The target was a SnoaL-like domain-containing protein.

Target sequence: MDDTPAHVVEAAFRHYRSQDREAALPLYADDFTFTSPQDDHIDKAAFFERCFPTADRLTEQRLLHVTPADQEVVFAHYEYELTTGERHRNVEAITVRDGLIREVQVFFGGKV

Starting minibinder sequence: RKLTLDDVEELAEKYGVENQARFARYFIKRGIPADIYLSVMREIFGHNENARKYIDELLKLDAA

The two are predicted to dock like this:
């Protein structure tokens, strides 16, 4: 099993889009935190309750590239289209340690 | 010279770019080199004129 940070992140995006909670859950550490402009350090349970299901509001999501920032953190640059027709770009700074996602920081890039 | 939190906040106020400041603030605190996180910022925010000016001024300070 190749559990490099980039591969773990790519799997997480795939399971988010397919809404495969069972496959997604083991990718995240028990002490995982998620932060965005709208959520401040919410835990794994809250993330899977409130954020993971938001894929239903997208008509498309495209992972543009994954770029290493250091040995644990990668930038996941992605674009998405909402059911409203708006397209947006975000980046997530995702910390992967011991093959598990331990932190996600979401930064809105704005409407494209 | 090395960018500081004061640089990030002062310029963010000047250009009205809180989201970009949050990005820079996070990575300064984490110790990520400025050339790395500013490059990413230009890629994701570069279509916004005020964000581009902000990032360009930070790059200028980093190079000084």
């Amino acid at each position: 099993m190749d559990d490099t940070p980039a591969h773990v992140v790519e799997a997480a995006f795939r399971h988010y889009r397919s809404q495969d909670r069972e496959a997604a859950l083991p990718l995240y550490a028990d002490d995982f935190t998620f932060t965005s402009p709208q959520d401040d350090h919410i835990d794994k349970a809250a993330f899977f309750e409130r954020c993971f299901p938001t894929a239903d509001r997208l008509t498309e999501q495209r992972l543009l590239h994954v770029t290493p920032a250091d040995q644990e953190v990668v930038f996941a640059h992605y674009e998405y289209e909402l059911t409203t027709g708006e397209r947006h770009r975000n980046v997530e700074a995702i910390t992967v340690r011991d093959g598990l996602i331990r932190e996600v920081q979401v930064f809105f890039g704005g409407k494209v | 010279r090395k960018l500081t939190l004061d640089d990030v906040e002062e310029l963010a106020e000047k250009y009205g770019v809180e989201n970009q400041a949050r990005f820079a603030r996070y990575f300064i605190k984490r110790g990520i080199p400025a050339d790395i996180y500013l490059s990413v910022m230009r890629e994701i925010f570069g279509h916004n004129e005020n964000a581009r000016k902000y990032i360009d001024e930070l790059l200028k300070l980093d190079a000084a």

None of these binders was made or tested; all structures and effects on binding are predictions.

Carrying F23M+Y26N+H47L, the binder was predicted to bind about as well as the starting design, which remained the template. Binder M23 kept the phenylalanine's contacts with target V91 and F107 but lost F75. N26 hydrogen-bonded to target Q105, whereas the tyrosine had bonded to E103 and rested against Q105 and F107. L47 exchanged a hydrogen bond to the target's G109 backbone for contact with V112. New packing by binder I32 and Y37 against target F75 may have offset the losses.

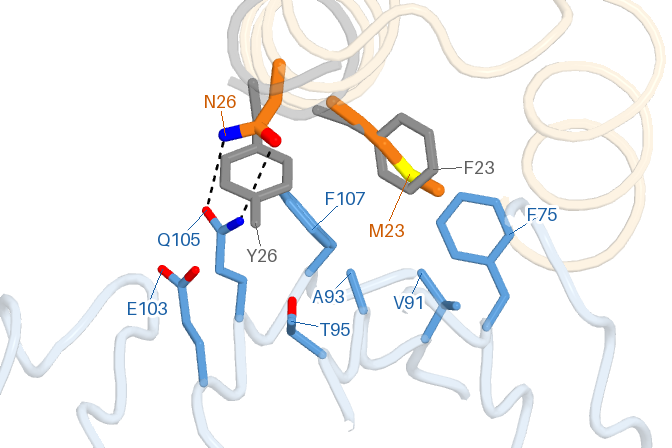
Y26N and F23M near target F75, V91, Q105 and F107, with old side chains gray, new ones orange and target residues blue. The close-ups each come from a single predicted structure, whose polar contacts are dashed; the text follows the consensus of the predictions, so the two can differ.

If I44V were made, binding would probably be improved, so this variant became the template. Valine, one carbon smaller, still touched target H77 and V91. Elsewhere, binder I36 and Y37 reached target A69 and F75, while R30 lost target D70 and V73, and E43 lost its hydrogen bond to target H77. The smaller side chain may have let its helix settle better against the target's strands.

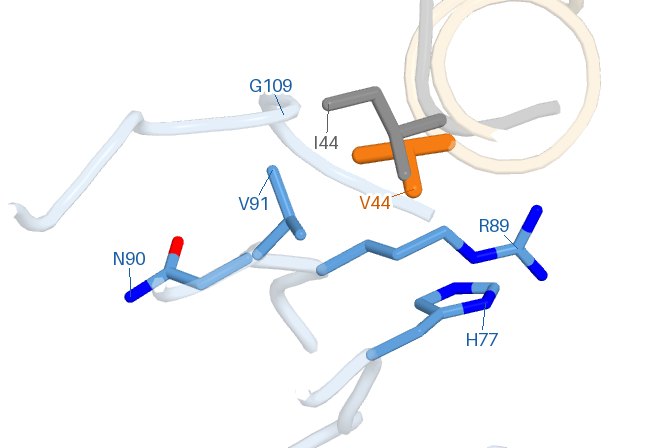
I44V beside target H77, N90 and V91.

With R22S+F23Y+E43D on the binder, predicted affinity decreased, and no reliable binding arrangement emerged. In the template, R22 had hydrogen-bonded to target Q105 and the V106 backbone, F23 had lain against target F75, V91 and F107, and E43 had bonded to target H65. Shortening two polar side chains or bringing a hydroxyl into a hydrophobic patch could have been responsible.

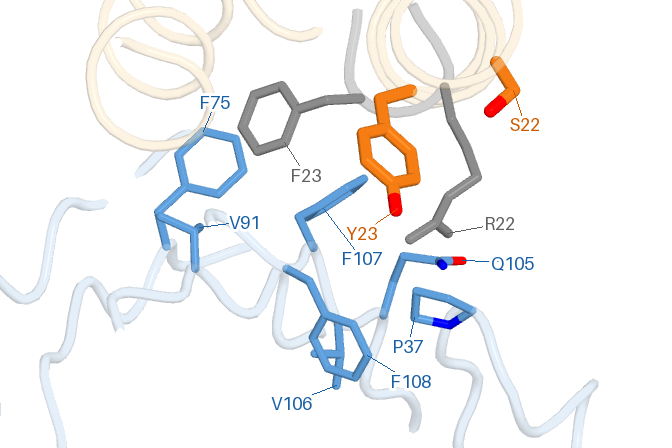
F23Y and R22S near target F75, V91, Q105 and F107.

Were the binder to take on E43Y, the expected result would be weaker binding. Tyrosine still lay against target H77 but lacked glutamate's hydrogen bond to H65, and binder Y37 lost contact with target F75. A rigid ring may have suited this polar spot poorly.

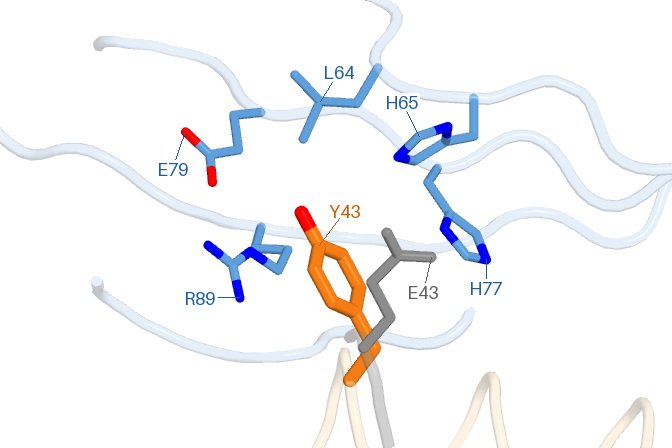
E43Y beside target H65 and H77.

On the next prediction, E43R made binding essentially no different, and the template was retained. Arginine also gave up the hydrogen bond, but leaned on both target H65 and H77, while binder R30 gained a bond to target T95. Negative charge therefore seemed unnecessary at position 43.

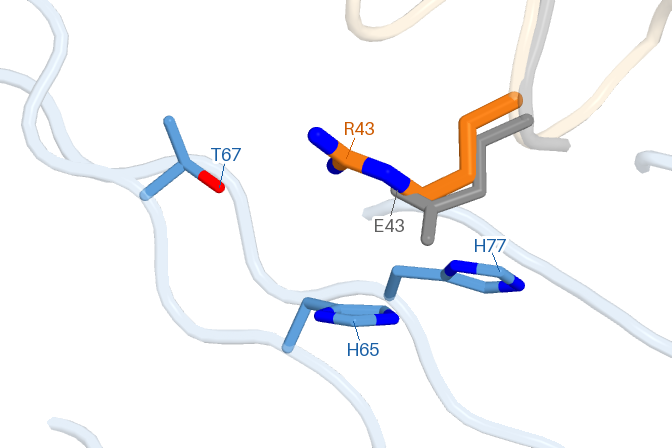
E43R among target H65, T67 and H77.

When R22G+Y26M+R30L was examined, predicted binding was greatly diminished, and the binder could not be placed with confidence. The changes removed the side chains that had hydrogen-bonded to target Q105, V106 and E103, along with R30's salt bridge to target E103. Glycine also tends to destabilize helices, though no single change could be blamed.

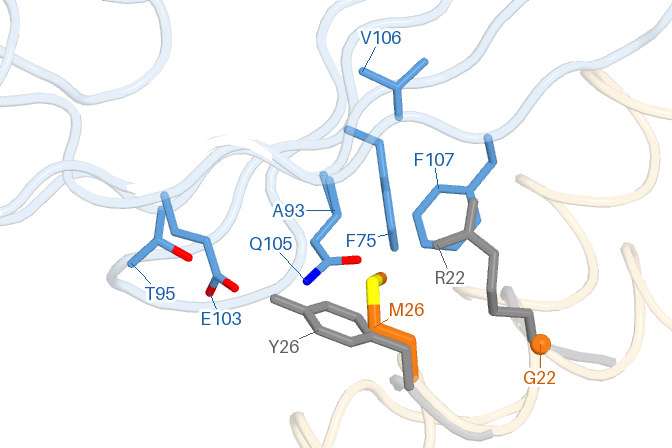
Y26M and R22G, laid onto the template's pose, near target E103, Q105, V106 and F107.

Carrying N19Q+A21H+E43R, the binder formed a stronger modelled interaction and became the template. Q19 kept asparagine's hydrogen bond to the target's F108 backbone and, being longer, also packed against that residue. R43 traded glutamate's contacts for packing against target H65 and a hydrogen bond to T67. Binder position 21 had no lasting contact before or after. Since E43R alone had been neutral, the gain probably involved the other changes or their combination with it.

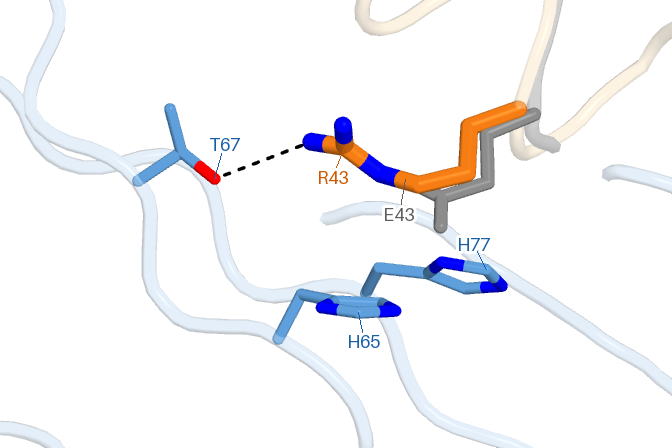
E43R with target H65, T67 and H77.

If R22A+S39R+V40T were made, binding would probably be compromised. A22 still touched target F107 but could not supply arginine's hydrogen bonds to Q105 and V106. T40 met target F75 as valine had, and binder position 39 remained without a steady partner. The lost bonds were one plausible cause, but this variant did not isolate them.

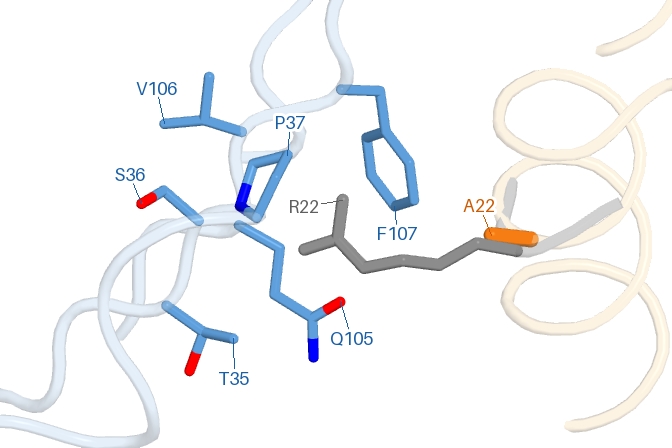
R22A near target Q105, V106 and F107.

With I32H+R43Q+V44Y, computed affinity fell sharply. H32 only grazed target A69, where isoleucine had rested against A69 and D70, and Q43 lost the bond to target T67. Y44 added contact with target F75 and a backbone hydrogen bond to H77, yet binder R22 and Y26 lost their bonds to target Q105 and E103. The large ring may have gained its contacts at the expense of the wider fit.

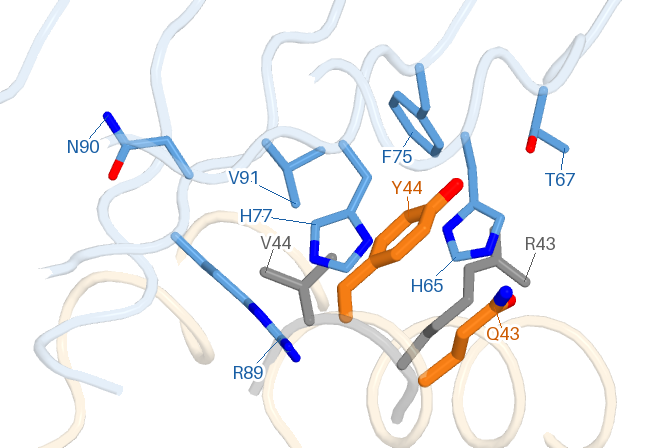
V44Y and R43Q near target H65, T67, H77 and V91.

Were the binder to take on Y37A+H47R, the predicted result would be a large improvement, and both changes were carried forward. Binder position 37 only brushed target F75 as either residue. R47 lay against target R89, as histidine had, but now brought two positive charges together. These local contacts did not explain the gain. Removing the tyrosine's bulk may have allowed repacking: binder Y26 gained target F75 and A93, and binder I32 reached F75 as binder F27 left it. The hydrogen bonds from R22 to target Q105 and from Y26 to target E103 disappeared.

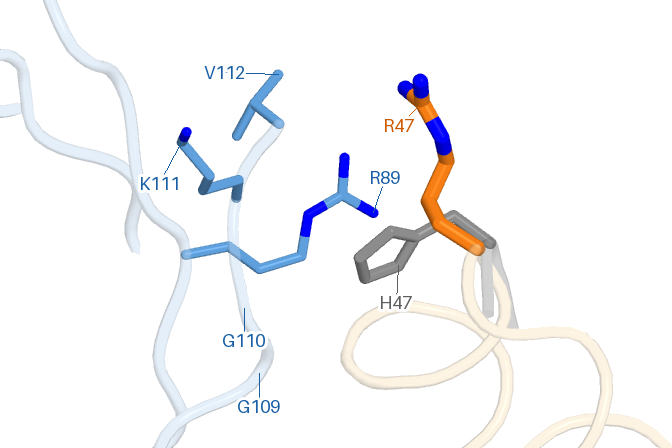
H47R near target R89, G109 and V112.

On prediction, R22A+V40T left binding about the same, and the template stood. A22 lost the bond to the target's V106 backbone but kept F107, while T40 lost target T67 but kept F75. The earlier setback with these changes may thus have reflected S39R, or a template in which R22 still bonded to target Q105.

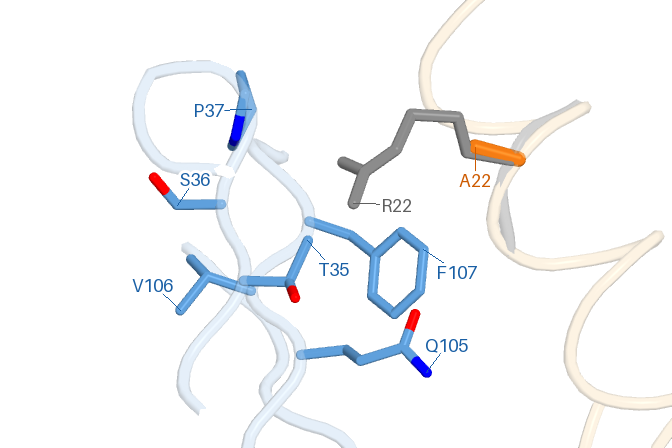
R22A beside target V106 and F107.

R22A was then examined alone; modelled binding was largely unaffected, and the change was not kept. Contact with target F107 again survived, suggesting that the lost bond to V106 was dispensable in this template.

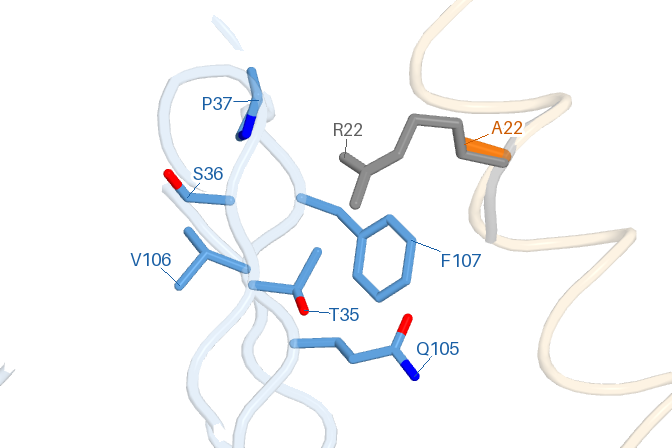
R22A with target S36, Q105, V106 and F107.

Carrying V40T+E49P, the binder matched the template in predicted strength without replacing it. Threonine, similar to valine in shape, preserved contact with target F75 though not T67, and binder I36 gained target A69 and F75. Neither glutamate nor proline at binder position 49 steadily engaged the target.

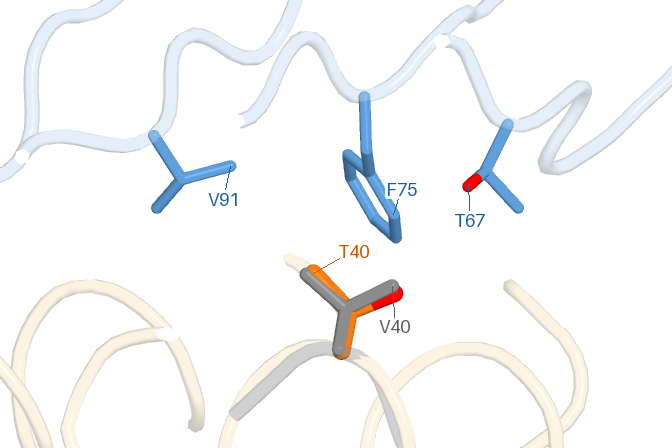
V40T near target T67, F75 and V91.

If R30Y+V44F+F45Y were made, binding would probably be severely compromised. Y30 replaced salt bridges to target D70 and E72 with hydrogen bonds to E103 and Q105. F44 kept target H77 and V91 and touched R89 instead of N90, while binder R47 parted from R89. Y45 bonded to the target's F107 backbone but lost V91. The new hydrogen bonds apparently could not repay the lost charge pairing and packing, or possible crowding at position 44.

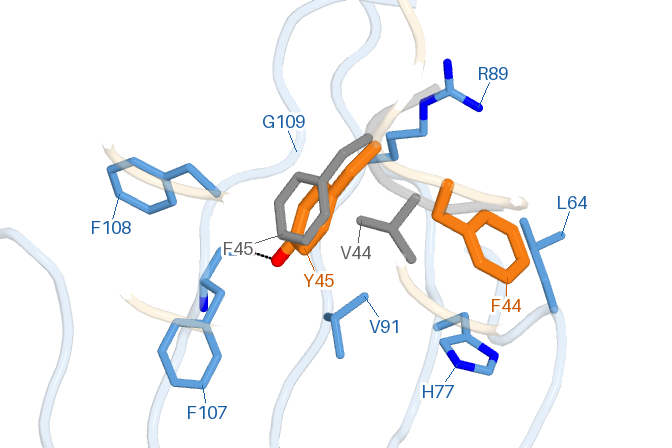
V44F and F45Y near target H77, R89, V91 and F107.

With I28V, predicted affinity stayed level with the template, which was kept. Neither side chain held a contact with the target, and a new bond from binder R47 to the target's K111 backbone brought no evident benefit.

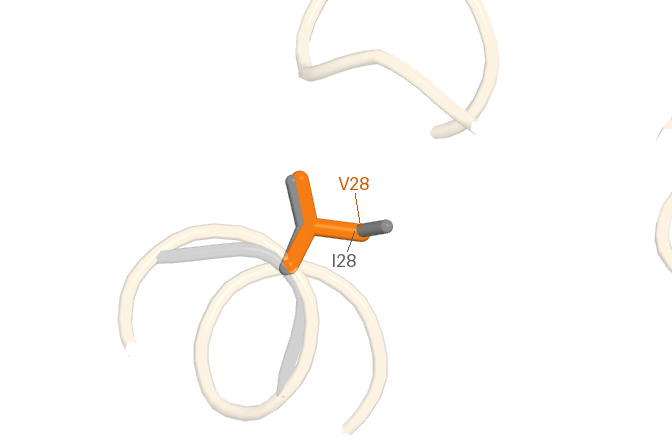
I28V, with no target residue close enough to be drawn.

Were the binder to take on Y26R, the expected result would be a large loss of binding. Tyrosine had covered target F75, A93, Q105 and F107. Arginine formed a salt bridge to target E103 and a hydrogen bond to Q105, but abandoned the hydrophobic residues. This single change suggested that covering that patch mattered more than adding polar bonds, which must compete with water.

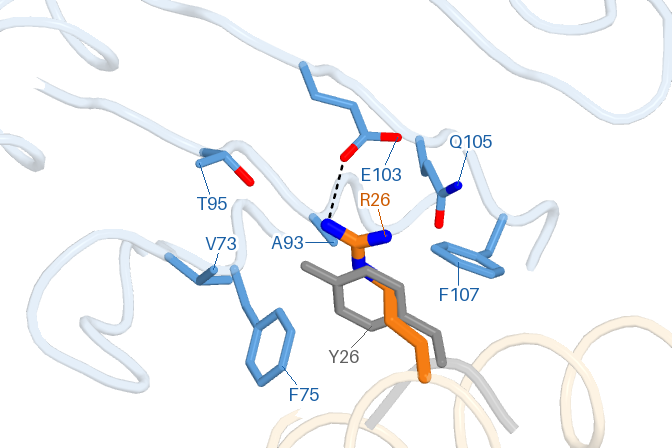
Y26R among target F75, A93, E103, Q105 and F107.

According to the prediction, R22E+A37Q+V44I made binding much weaker, leaving no trustworthy model of the complex. E22 reversed a charge beside target V106 and F107, Q37 restored bulk near target F75, and I44 undid the earlier favorable trimming against target H77 and V91. Their contributions could not be separated.

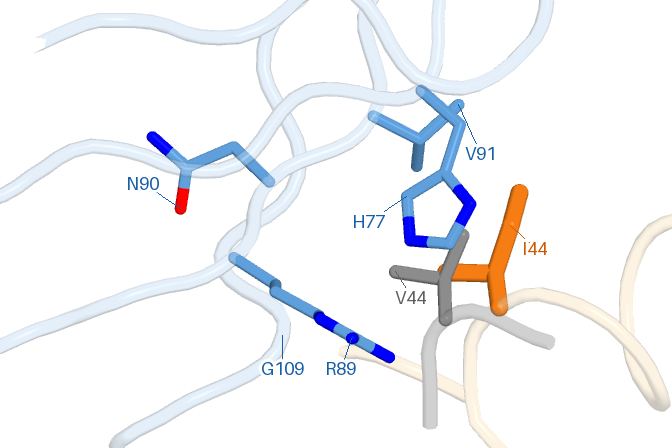
V44I near target H77, N90 and V91.

The best design overall carried N19Q+A21H+Y37A+E43R+I44V+H47R and was predicted to bind far better than the start, with a confidently modelled interface.

Final sequence: RKLTLDDVEELAEKYGVEQQHRFARYFIKRGIPADIALSVMRRVFGRNENARKYIDELLKLDAA

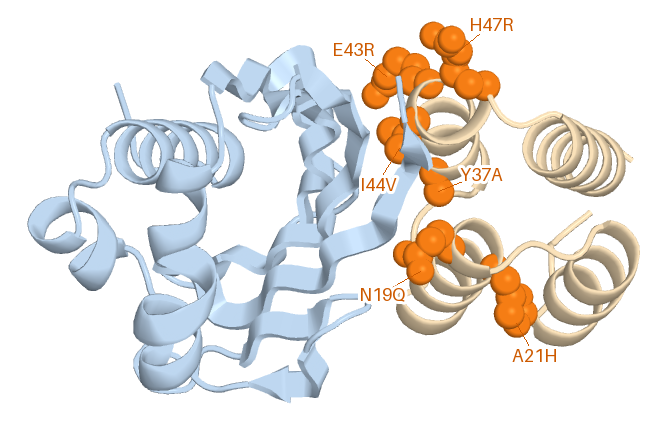
The final complex, with the target pale blue, the binder pale orange and side chains that differ from the start as orange spheres.

For this target, the predictions favored hydrophobic cover over F75, V91, A93 and F107, supplied by the binder's aromatic F23, Y26 and F45 and its smaller I32, V40 and V44. Around that core, they favored long polar side chains: Q19 at the target's F108 backbone, R43 at target H65 and T67, and R30 opposite the target's acidic D70 and E72. Binder A37 and R47 were favored as a pair, while alanine at 22 and threonine at 40 were tolerated in the final template. The predictions argued against arginine at 26 and tyrosine at 43, even where new polar bonds appeared. They also preferred valine to isoleucine at 44 and, on evidence from combined changes only, discouraged aromatic rings there and the removal of R30.